# Substitutions in a nanobody against an Acidisphaera response regulator

The site posed a problem of mixed chemistry: a binder had to cover a helical surface of methionine, leucine and phenylalanine side chains while accommodating an aspartate among them. Nonpolar groups generally benefit from leaving water, whereas a carboxylate is costly to bury without polar partners. The target was a response regulator transcription factor from a species of Acidisphaera, and the binder was a 114-residue nanobody. All structures and binding outcomes reported here were computed, and none was measured.

Target sequence: MDYRVLIVDDSKLARMALSKSVMTLYPNWRLVEAQNADAAMALALALAERIDIALIDYNMPGQNGLSFIPGQDGLSFAADLLFLHPEMPMALISGNFQEDIVARTKALGLTFLEKPHWQDGLAVFLSDAERRLSGQ

Starting nanobody sequence: QVQLVESGGGLVQAEGSLRLSCLVSGDIFSDAALGWYRQAPGKQREFVARIFISGILDYADSVRGRFTISKDNSKKTLYLQMGSLQPEDTAVYYCRLSYLREYWGQGTQVTVSS

Predicted complex (target, then binder):
């Protein structure tokens, strides 16, 4: 199966690193990238039935074009994406691992991946996601 | 316990208007994504309109321009203003709330006569 992975991160370098890791593990999969929550939601609405997995590395210490609390944009986006796709495998990739953020991530049923050493956790997450999507 | 109670359905003539309301019990209303869905006899439940947590509004193409979704956080009520109603809008309309899990109302019948 050629699953479609949405990558949301405001850093081009970070998106490239995540994209490379996904394509190394699953060269037949497709990638869809967004640099912020607004762009990601626009893509999700346009591609709602064709996004299978989300990697959300949207945890900014400051404003990211929005007037809301930094870092919660990634969690709010993930919750909204779950509203579209309740069974979609999603991971939140963050350098902010305060207990509140980790607990809220888990309460939404998301996988939490800790920067900067997310590569091994990503591989496990994608393997679990592939298994769930394939019905195995 | 969270409960969703729809009201405002009924019988209306084609080209008429109705406003549906969904009253939500509980404190999670302001933090939730909210939506309206409908199911006509013999058909699958289909999306009508929704408000994301972000505040983005989304409409099914079949209702865009005719229906307006809105909410009032102080009244914990979600609304659907339905205008230019047609017989194909006849359905049971359901309120949906998403906050850590999904909540659905029992539905309100809308019947549009020609």
């Amino acid at each position: 199966m050629d699953y479609r992975v949405l990558i949301v991160d405001d850093s081009k370098l970070a998106r490239m690193a995540l994209s490379k890791s996904v394509m190394t593990l699953y060269p037949n999969w497709r990638l869809v990238e967004a640099q912020n929550a607004d762009a990601a939601m626009a893509l999700a609405l346009a591609l709602a039935e064709r996004i299978d997995i989300a990697l959300i590395d949207y945890n900014m210490p400051g404003q990211n074009g929005l007037s809301f609390i930094p870092g919660q944009d990634g969690l709010s986006f993930a919750a909204d994406l779950l509203f579209l796709h309740p069974e979609m495998p999603m991971a939140l990739i963050s350098g902010n691992f305060q207990e509140d953020i980790v607990a809220r991530t888990k309460a939404l049923g998301l996988t939490f991946l800790e920067k900067p050493h997310w590569q091994d956790g990503l591989a496990v997450f994608l393997s679990d996601a592939e298994r769930r999507l394939s019905g195995q | 316990q969270v409960q969703l109670v729809e009201s405002g359905g009924g019988l209306v003539q084609a080209e008429g208007s109705l406003r549906l309301s969904c009253l939500v019990s509980g404190d999670i209303f302001s933090d939730a994504a909210l939506g309206w869905y409908r199911q006509a006899p013999g058909k699958q439940r289909e999306f009508v309109a929704r408000i994301f947590i972000s505040g983005i509004l989304d409409y099914a193409d079949s209702v865009r321009g005719r229906f307006t979704i809105s909410k009032d956080n102080s009244k914990k009520t979600l609304y659907l203003q339905m205008g230019s109603l047609q017989p194909e809008d006849t359905a049971v309309y359901y309120c949906r709330l998403s906050y850590l899990r999904e909540y659905w109302g029992q539905g309100t019948q809308v019947t549009v006569s020609s």

Residues were numbered sequentially along each chain, not by an antibody scheme, and every substitution was made in the nanobody. In the starting model, target F83 was contacted by all three binding loops, through A33 in CDR1, R50 and F52 in CDR2, and R96 and S98 in CDR3. CDR2 also met target M41, L45, D80 and L84, while CDR3 reached target L108.

Round 1. With L34M in CDR1, the nanobody was predicted to bind more tightly than the starting design. Both leucine and methionine only grazed target F83, so the contacts did not explain the gain. The more flexible methionine may have altered the packing that supports the loop. The substitution was carried forward, and this variant became the best design so far.

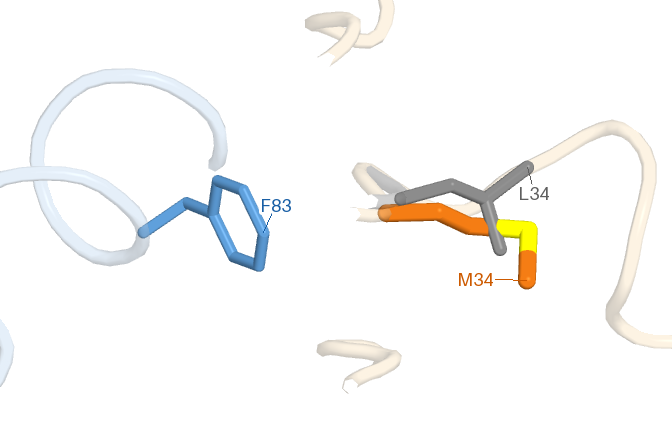
L34M is shown near target F83, with the old side chain in gray, the new one in orange and the target in blue. The close-ups each come from a single predicted structure, whose polar contacts are dashed; only those that persist from model to model count as bonds in the text.

Round 2. The CDR1 substitution A33Y gave a variant predicted to bind much more weakly than the best design so far, and it was discarded. Alanine had rested against target F83, but with tyrosine the nanobody could not be placed reliably on the target. A space that suited a methyl group probably could not hold an aromatic ring.

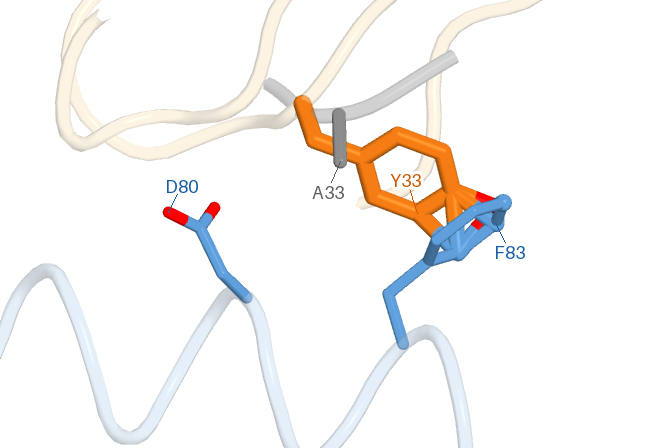
A33Y is shown with target D80 and F83.

Round 3. F52Y and S54Y were combined in CDR2, and the variant was predicted to bind far more weakly. F52 had lain against target M41, L45, D80, F83 and L84, and S54 had formed a backbone hydrogen bond with target D80. No dependable binding geometry emerged afterward. A hydroxyl on the largely nonpolar patch or extra bulk at position 54 could have been responsible, and neither change was kept.

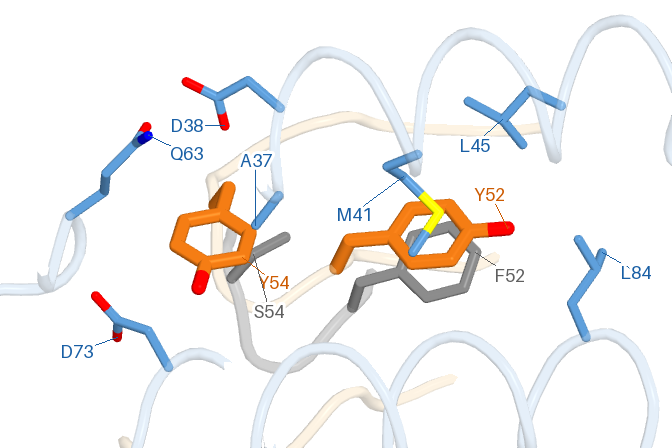
F52Y and S54Y are shown among target residues including D38, M41, L45 and L84.

Round 4. Pairing S54T in CDR2 with S98N in CDR3 produced a design predicted to bind much more weakly, so both serines stayed. T54 kept the backbone hydrogen bond to target D80, added a further hydrogen bond to it and touched target S76. N98 lay against target F83, as serine had, and hydrogen-bonded to the backbone of target L82. These added contacts did not account for the loss, although new hydrogen bonds may fail to repay the cost of removing polar groups from water.

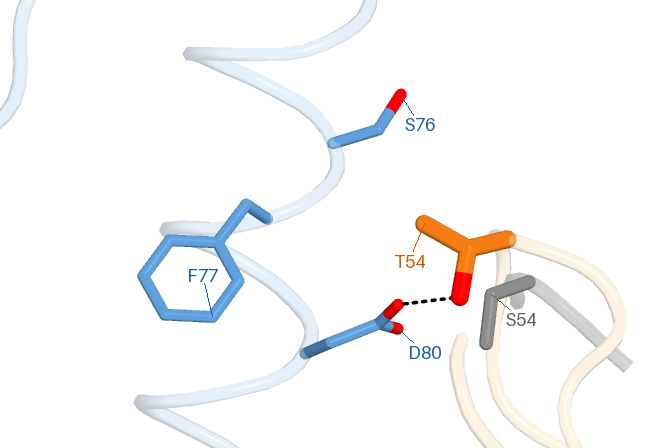
S54T is shown with target S76, F77 and D80.

Round 5. A variant carrying F52H and S98I was predicted to bind far more weakly and was set aside. Both original residues had touched target F83, and the new complex was too uncertain for contacts to be assigned. Histidine, smaller and more polar than phenylalanine, may have covered the hydrophobic patch poorly. The effect of the isoleucine could not be separated from it.

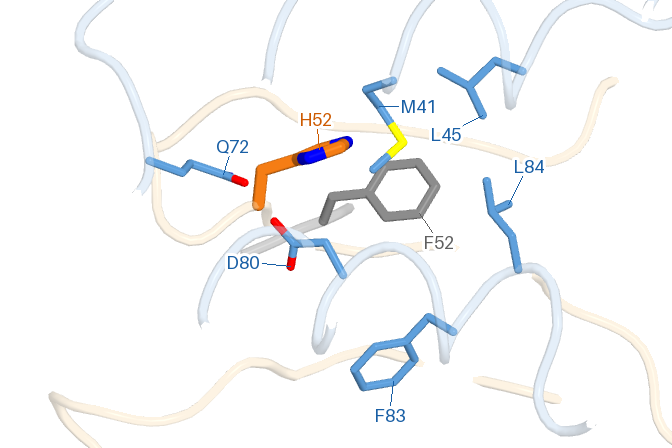
F52H is shown with target M41, L45, Q72, D80, F83 and L84.

Round 6. When S98N and L100K were introduced into CDR3, the nanobody was predicted to bind much more weakly. N98 preserved the contact with target F83, whereas K100 lay against target A107 instead of the target L108 that leucine had met. Trading a leucine pairing for a charged side chain plausibly cost hydrophobic contact, though the asparagine may also have contributed. The pair was dropped.

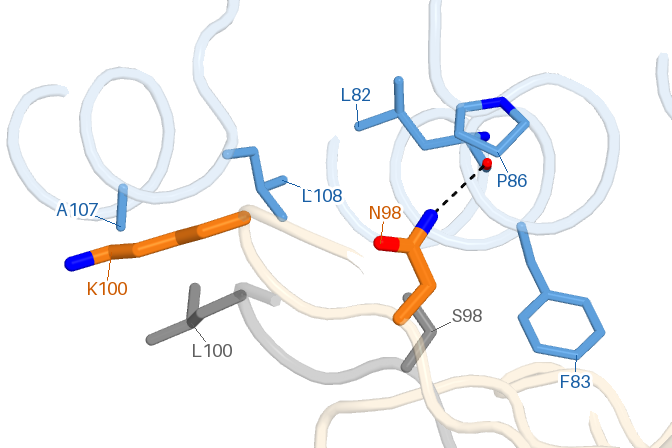
L100K and S98N are shown with target L82, F83, P86, A107 and L108.

Round 7. The CDR2 pair F52Q and D58N yielded a design predicted to bind far more weakly, which was not retained. D58 had joined F52 against target L45, but the variant had no well-defined position on the target. Replacing a broad aromatic face with a flexible amide seemed the likelier cause, although the lost charge at position 58 was not tested alone.

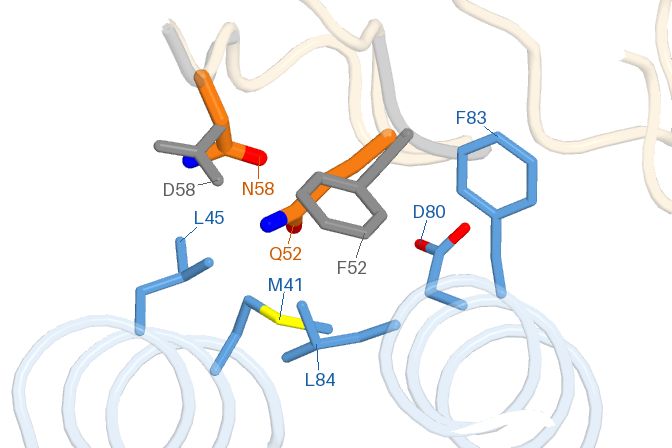
F52Q and D58N are overlaid on the earlier design's pose, with target M41, L45, D80, F83 and L84.

Round 8. With A33S in CDR1 and S54R in CDR2, the design was predicted to bind much more weakly and was rejected. S33 stayed against target F83 and gained a hydrogen bond to target D80. R54 retained the backbone hydrogen bond to that aspartate, reached target A37, S76 and F77, and formed a salt bridge with target D38. The richer contacts left the outcome unexplained, though immobilizing and desolvating a long, charged side chain can offset a salt bridge.

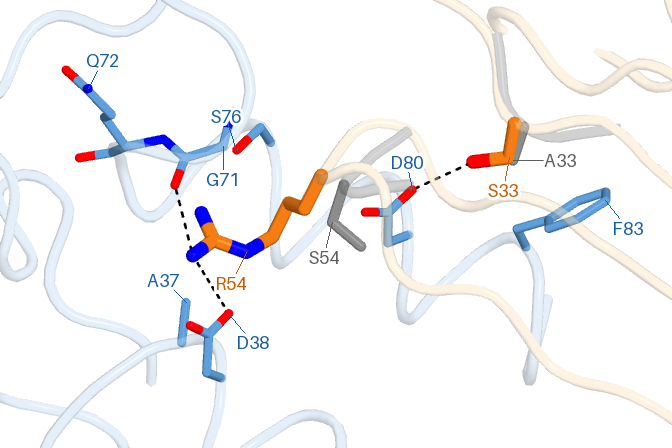
S54R and A33S are shown among target residues including A37, D38, S76, D80 and F83.

Round 9. G35I in CDR1 was combined with D58Y in CDR2, and the result was predicted to bind far more weakly. Glycine had only brushed target F83, and the aspartate had touched target L45. The variant could not be positioned with confidence. Both substitutions added bulk, which may have crowded the interface or the nanobody's own packing, and neither went forward.

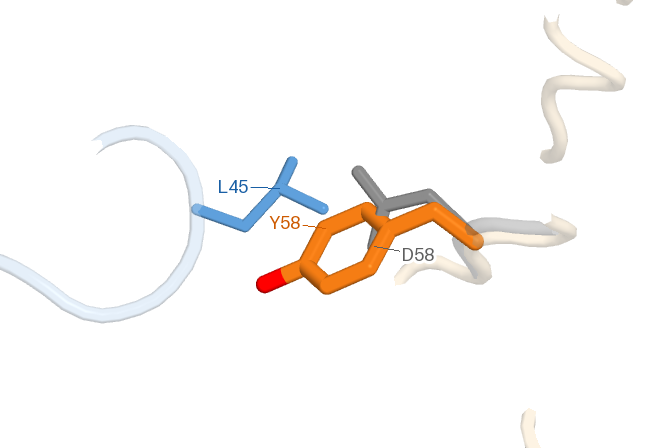
D58Y is overlaid on the earlier design's pose beside target L45.

Round 10. R96P alone, in CDR3, gave a nanobody predicted to bind much more weakly, so arginine was kept. R96 had both lain against target F83 and hydrogen-bonded to its backbone, and no trustworthy complex was obtained with proline. Proline cannot donate that hydrogen bond and also restricts the backbone, so it may have removed the contact and reshaped the loop at once.

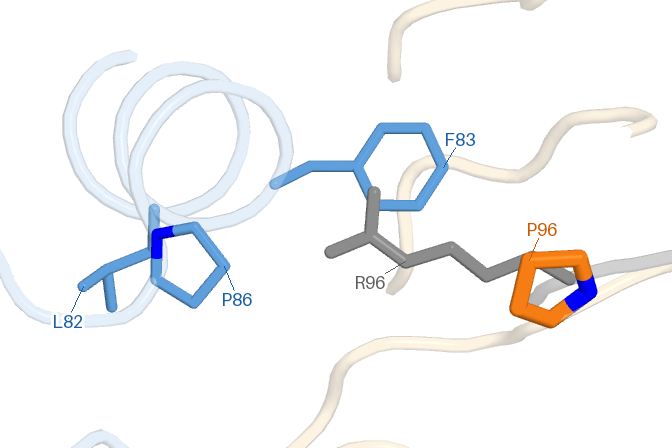
R96P is shown with target L82, F83 and P86.

Round 11. After the CDR2 substitution I53V, the design was predicted to bind far more weakly and was discarded. I53 had pressed against target D80 and formed a backbone hydrogen bond with it, whereas the placement of the valine variant was uncertain. Valine is just one carbon smaller, which suggested a sensitive fit, but the contacts did not explain so large an effect.

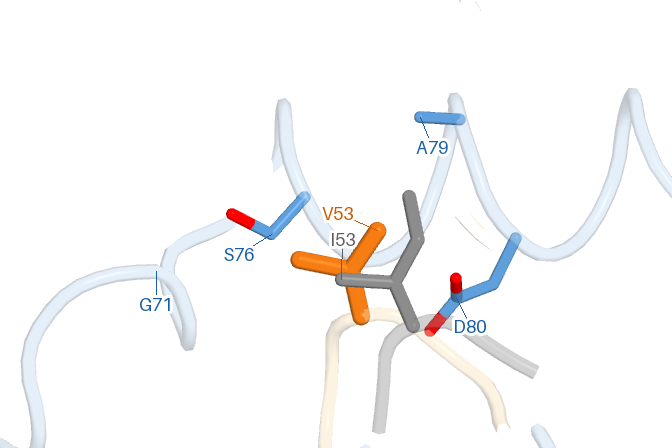
I53V is shown with target G71, S76, A79 and D80.

Round 12. The S54P variant was predicted to bind much more weakly, leaving serine in place. S54 had engaged target D80 through a backbone hydrogen bond, and the proline variant gave no reliable arrangement. Because proline lacks an amide hydrogen and limits backbone angles, it may have disrupted the way CDR2 held the aspartate.

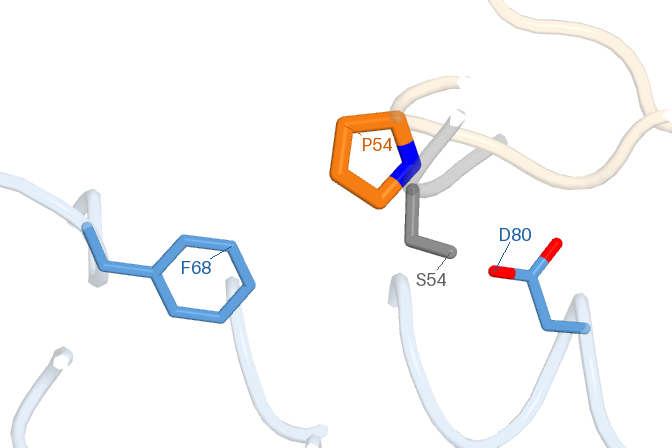
S54P is overlaid on the earlier design's pose, with target F68 and D80.

Round 13. F52K and R96Y together produced a variant predicted to bind far more weakly, and neither was adopted. Both original side chains had met target F83, while the new contacts could not be established. Lysine would have brought a charge onto a mostly hydrophobic surface, and tyrosine may not have reproduced the arginine's hydrogen bond to the target backbone.

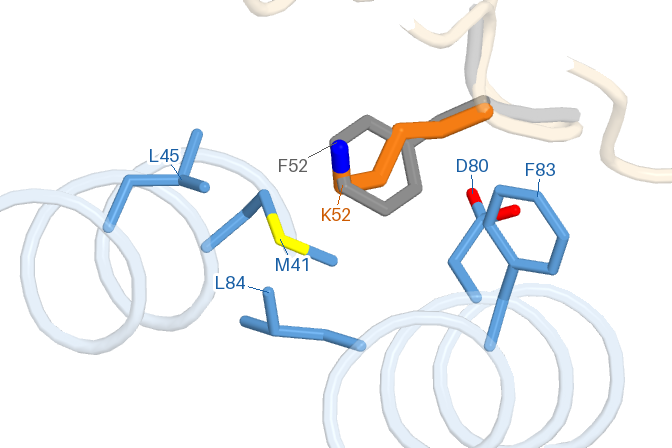
F52K is overlaid on the earlier design's pose, with target M41, L45, D80, F83 and L84.

Round 14. Carrying R96K and L100G in CDR3, the nanobody was predicted to bind much more weakly. K96 still touched target F83 but lacked the hydrogen bond to its backbone, and G100 scarcely reached target A107 and L108. Elsewhere, nanobody R50 gained contact with target L84 and nanobody Y99 with target L108, while nanobody F52 lost contact with target F83. Either the missing hydrogen bond or the missing leucine could have unsettled the interface, and both substitutions were dropped.

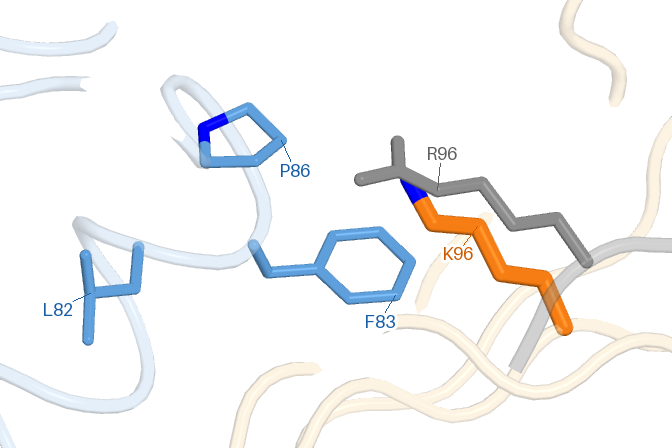
R96K is shown with target L82, F83 and P86.

Round 15. Combining R50D with F52Y in CDR2 gave a design predicted to bind far more weakly, which was set aside. R50 and F52 had both bordered target F83, and no convincing binding mode was found for the variant. Aspartate reversed the charge and removed the long side chain that had met the ring. F52Y, shared with round 3, remained an equally possible cause.

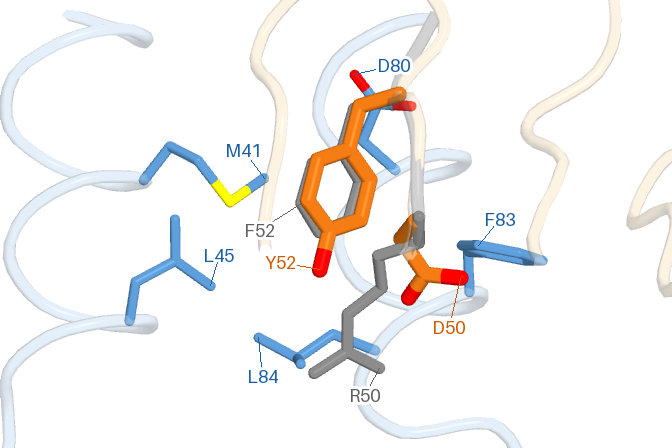
F52Y and R50D are overlaid on the earlier design's pose, with target M41, L45, D80, F83 and L84.

Round 16. With I28V in CDR1 and S98L in CDR3, the variant was predicted to bind more tightly than the best design so far, and both were kept. Position 28 made no consistent target contact before or after. L98 maintained the contact with target F83 and extended to target L82, while nanobody L100 left target L108 and met target R104. Wider nonpolar coverage by L98 was a plausible explanation, but neither substitution was tested alone.

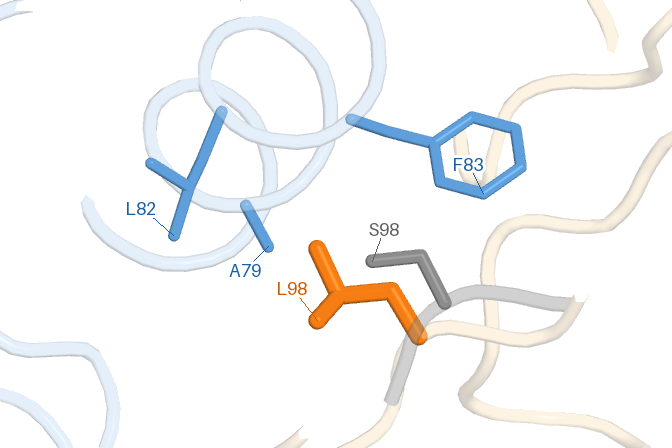
S98L is shown with target A79, L82 and F83.

The best design overall came from round 16 and carried I28V, L34M and S98L. It was predicted to bind much more tightly than the starting nanobody, and its interface was modelled with confidence.

Final nanobody sequence: QVQLVESGGGLVQAEGSLRLSCLVSGDVFSDAAMGWYRQAPGKQREFVARIFISGILDYADSVRGRFTISKDNSKKTLYLQMGSLQPEDTAVYYCRLLYLREYWGQGTQVTVSS

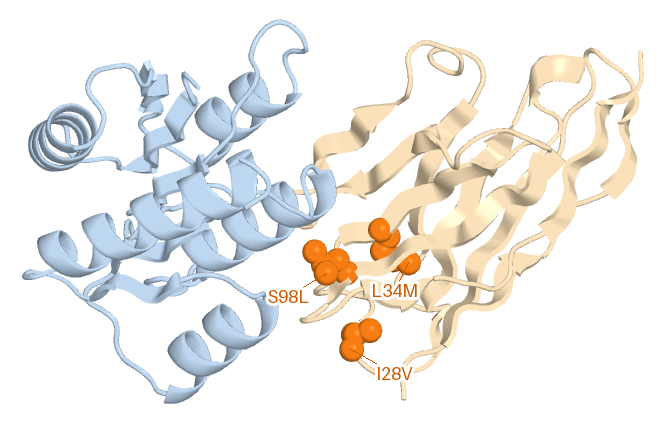
The final complex is shown with the target in pale blue, the nanobody in pale orange and the side chains that differ from the start as orange spheres.

Taken together, the predictions favored a binder that closely surrounded target F83. This meant a small alanine at position 33, an arginine at 50, and an arginine at 96 that also hydrogen-bonded to the target backbone. Phenylalanine at 52 spanned the adjoining patch of target M41, L45 and L84, with nanobody I56 also covering the methionine. Every more polar replacement at 52 fared poorly, though always alongside another substitution. At target D80, the preferred arrangement was isoleucine at 53 and serine at 54, each making a backbone hydrogen bond.

In CDR3, the predictions favored leucines at 98 and 100, the first against target L82 and F83 and the second against target R104 and A107, although this evidence came only from paired substitutions. Methionine at 34 helped despite minimal target contact. The changes to avoid, on the evidence of single substitutions, were a bulky ring at 33, shortening to valine at 53, and proline at 54 or 96. Extra polar contacts were no guide to improvement, since the variants that added hydrogen bonds or a salt bridge around target D80 were predicted to bind much more weakly.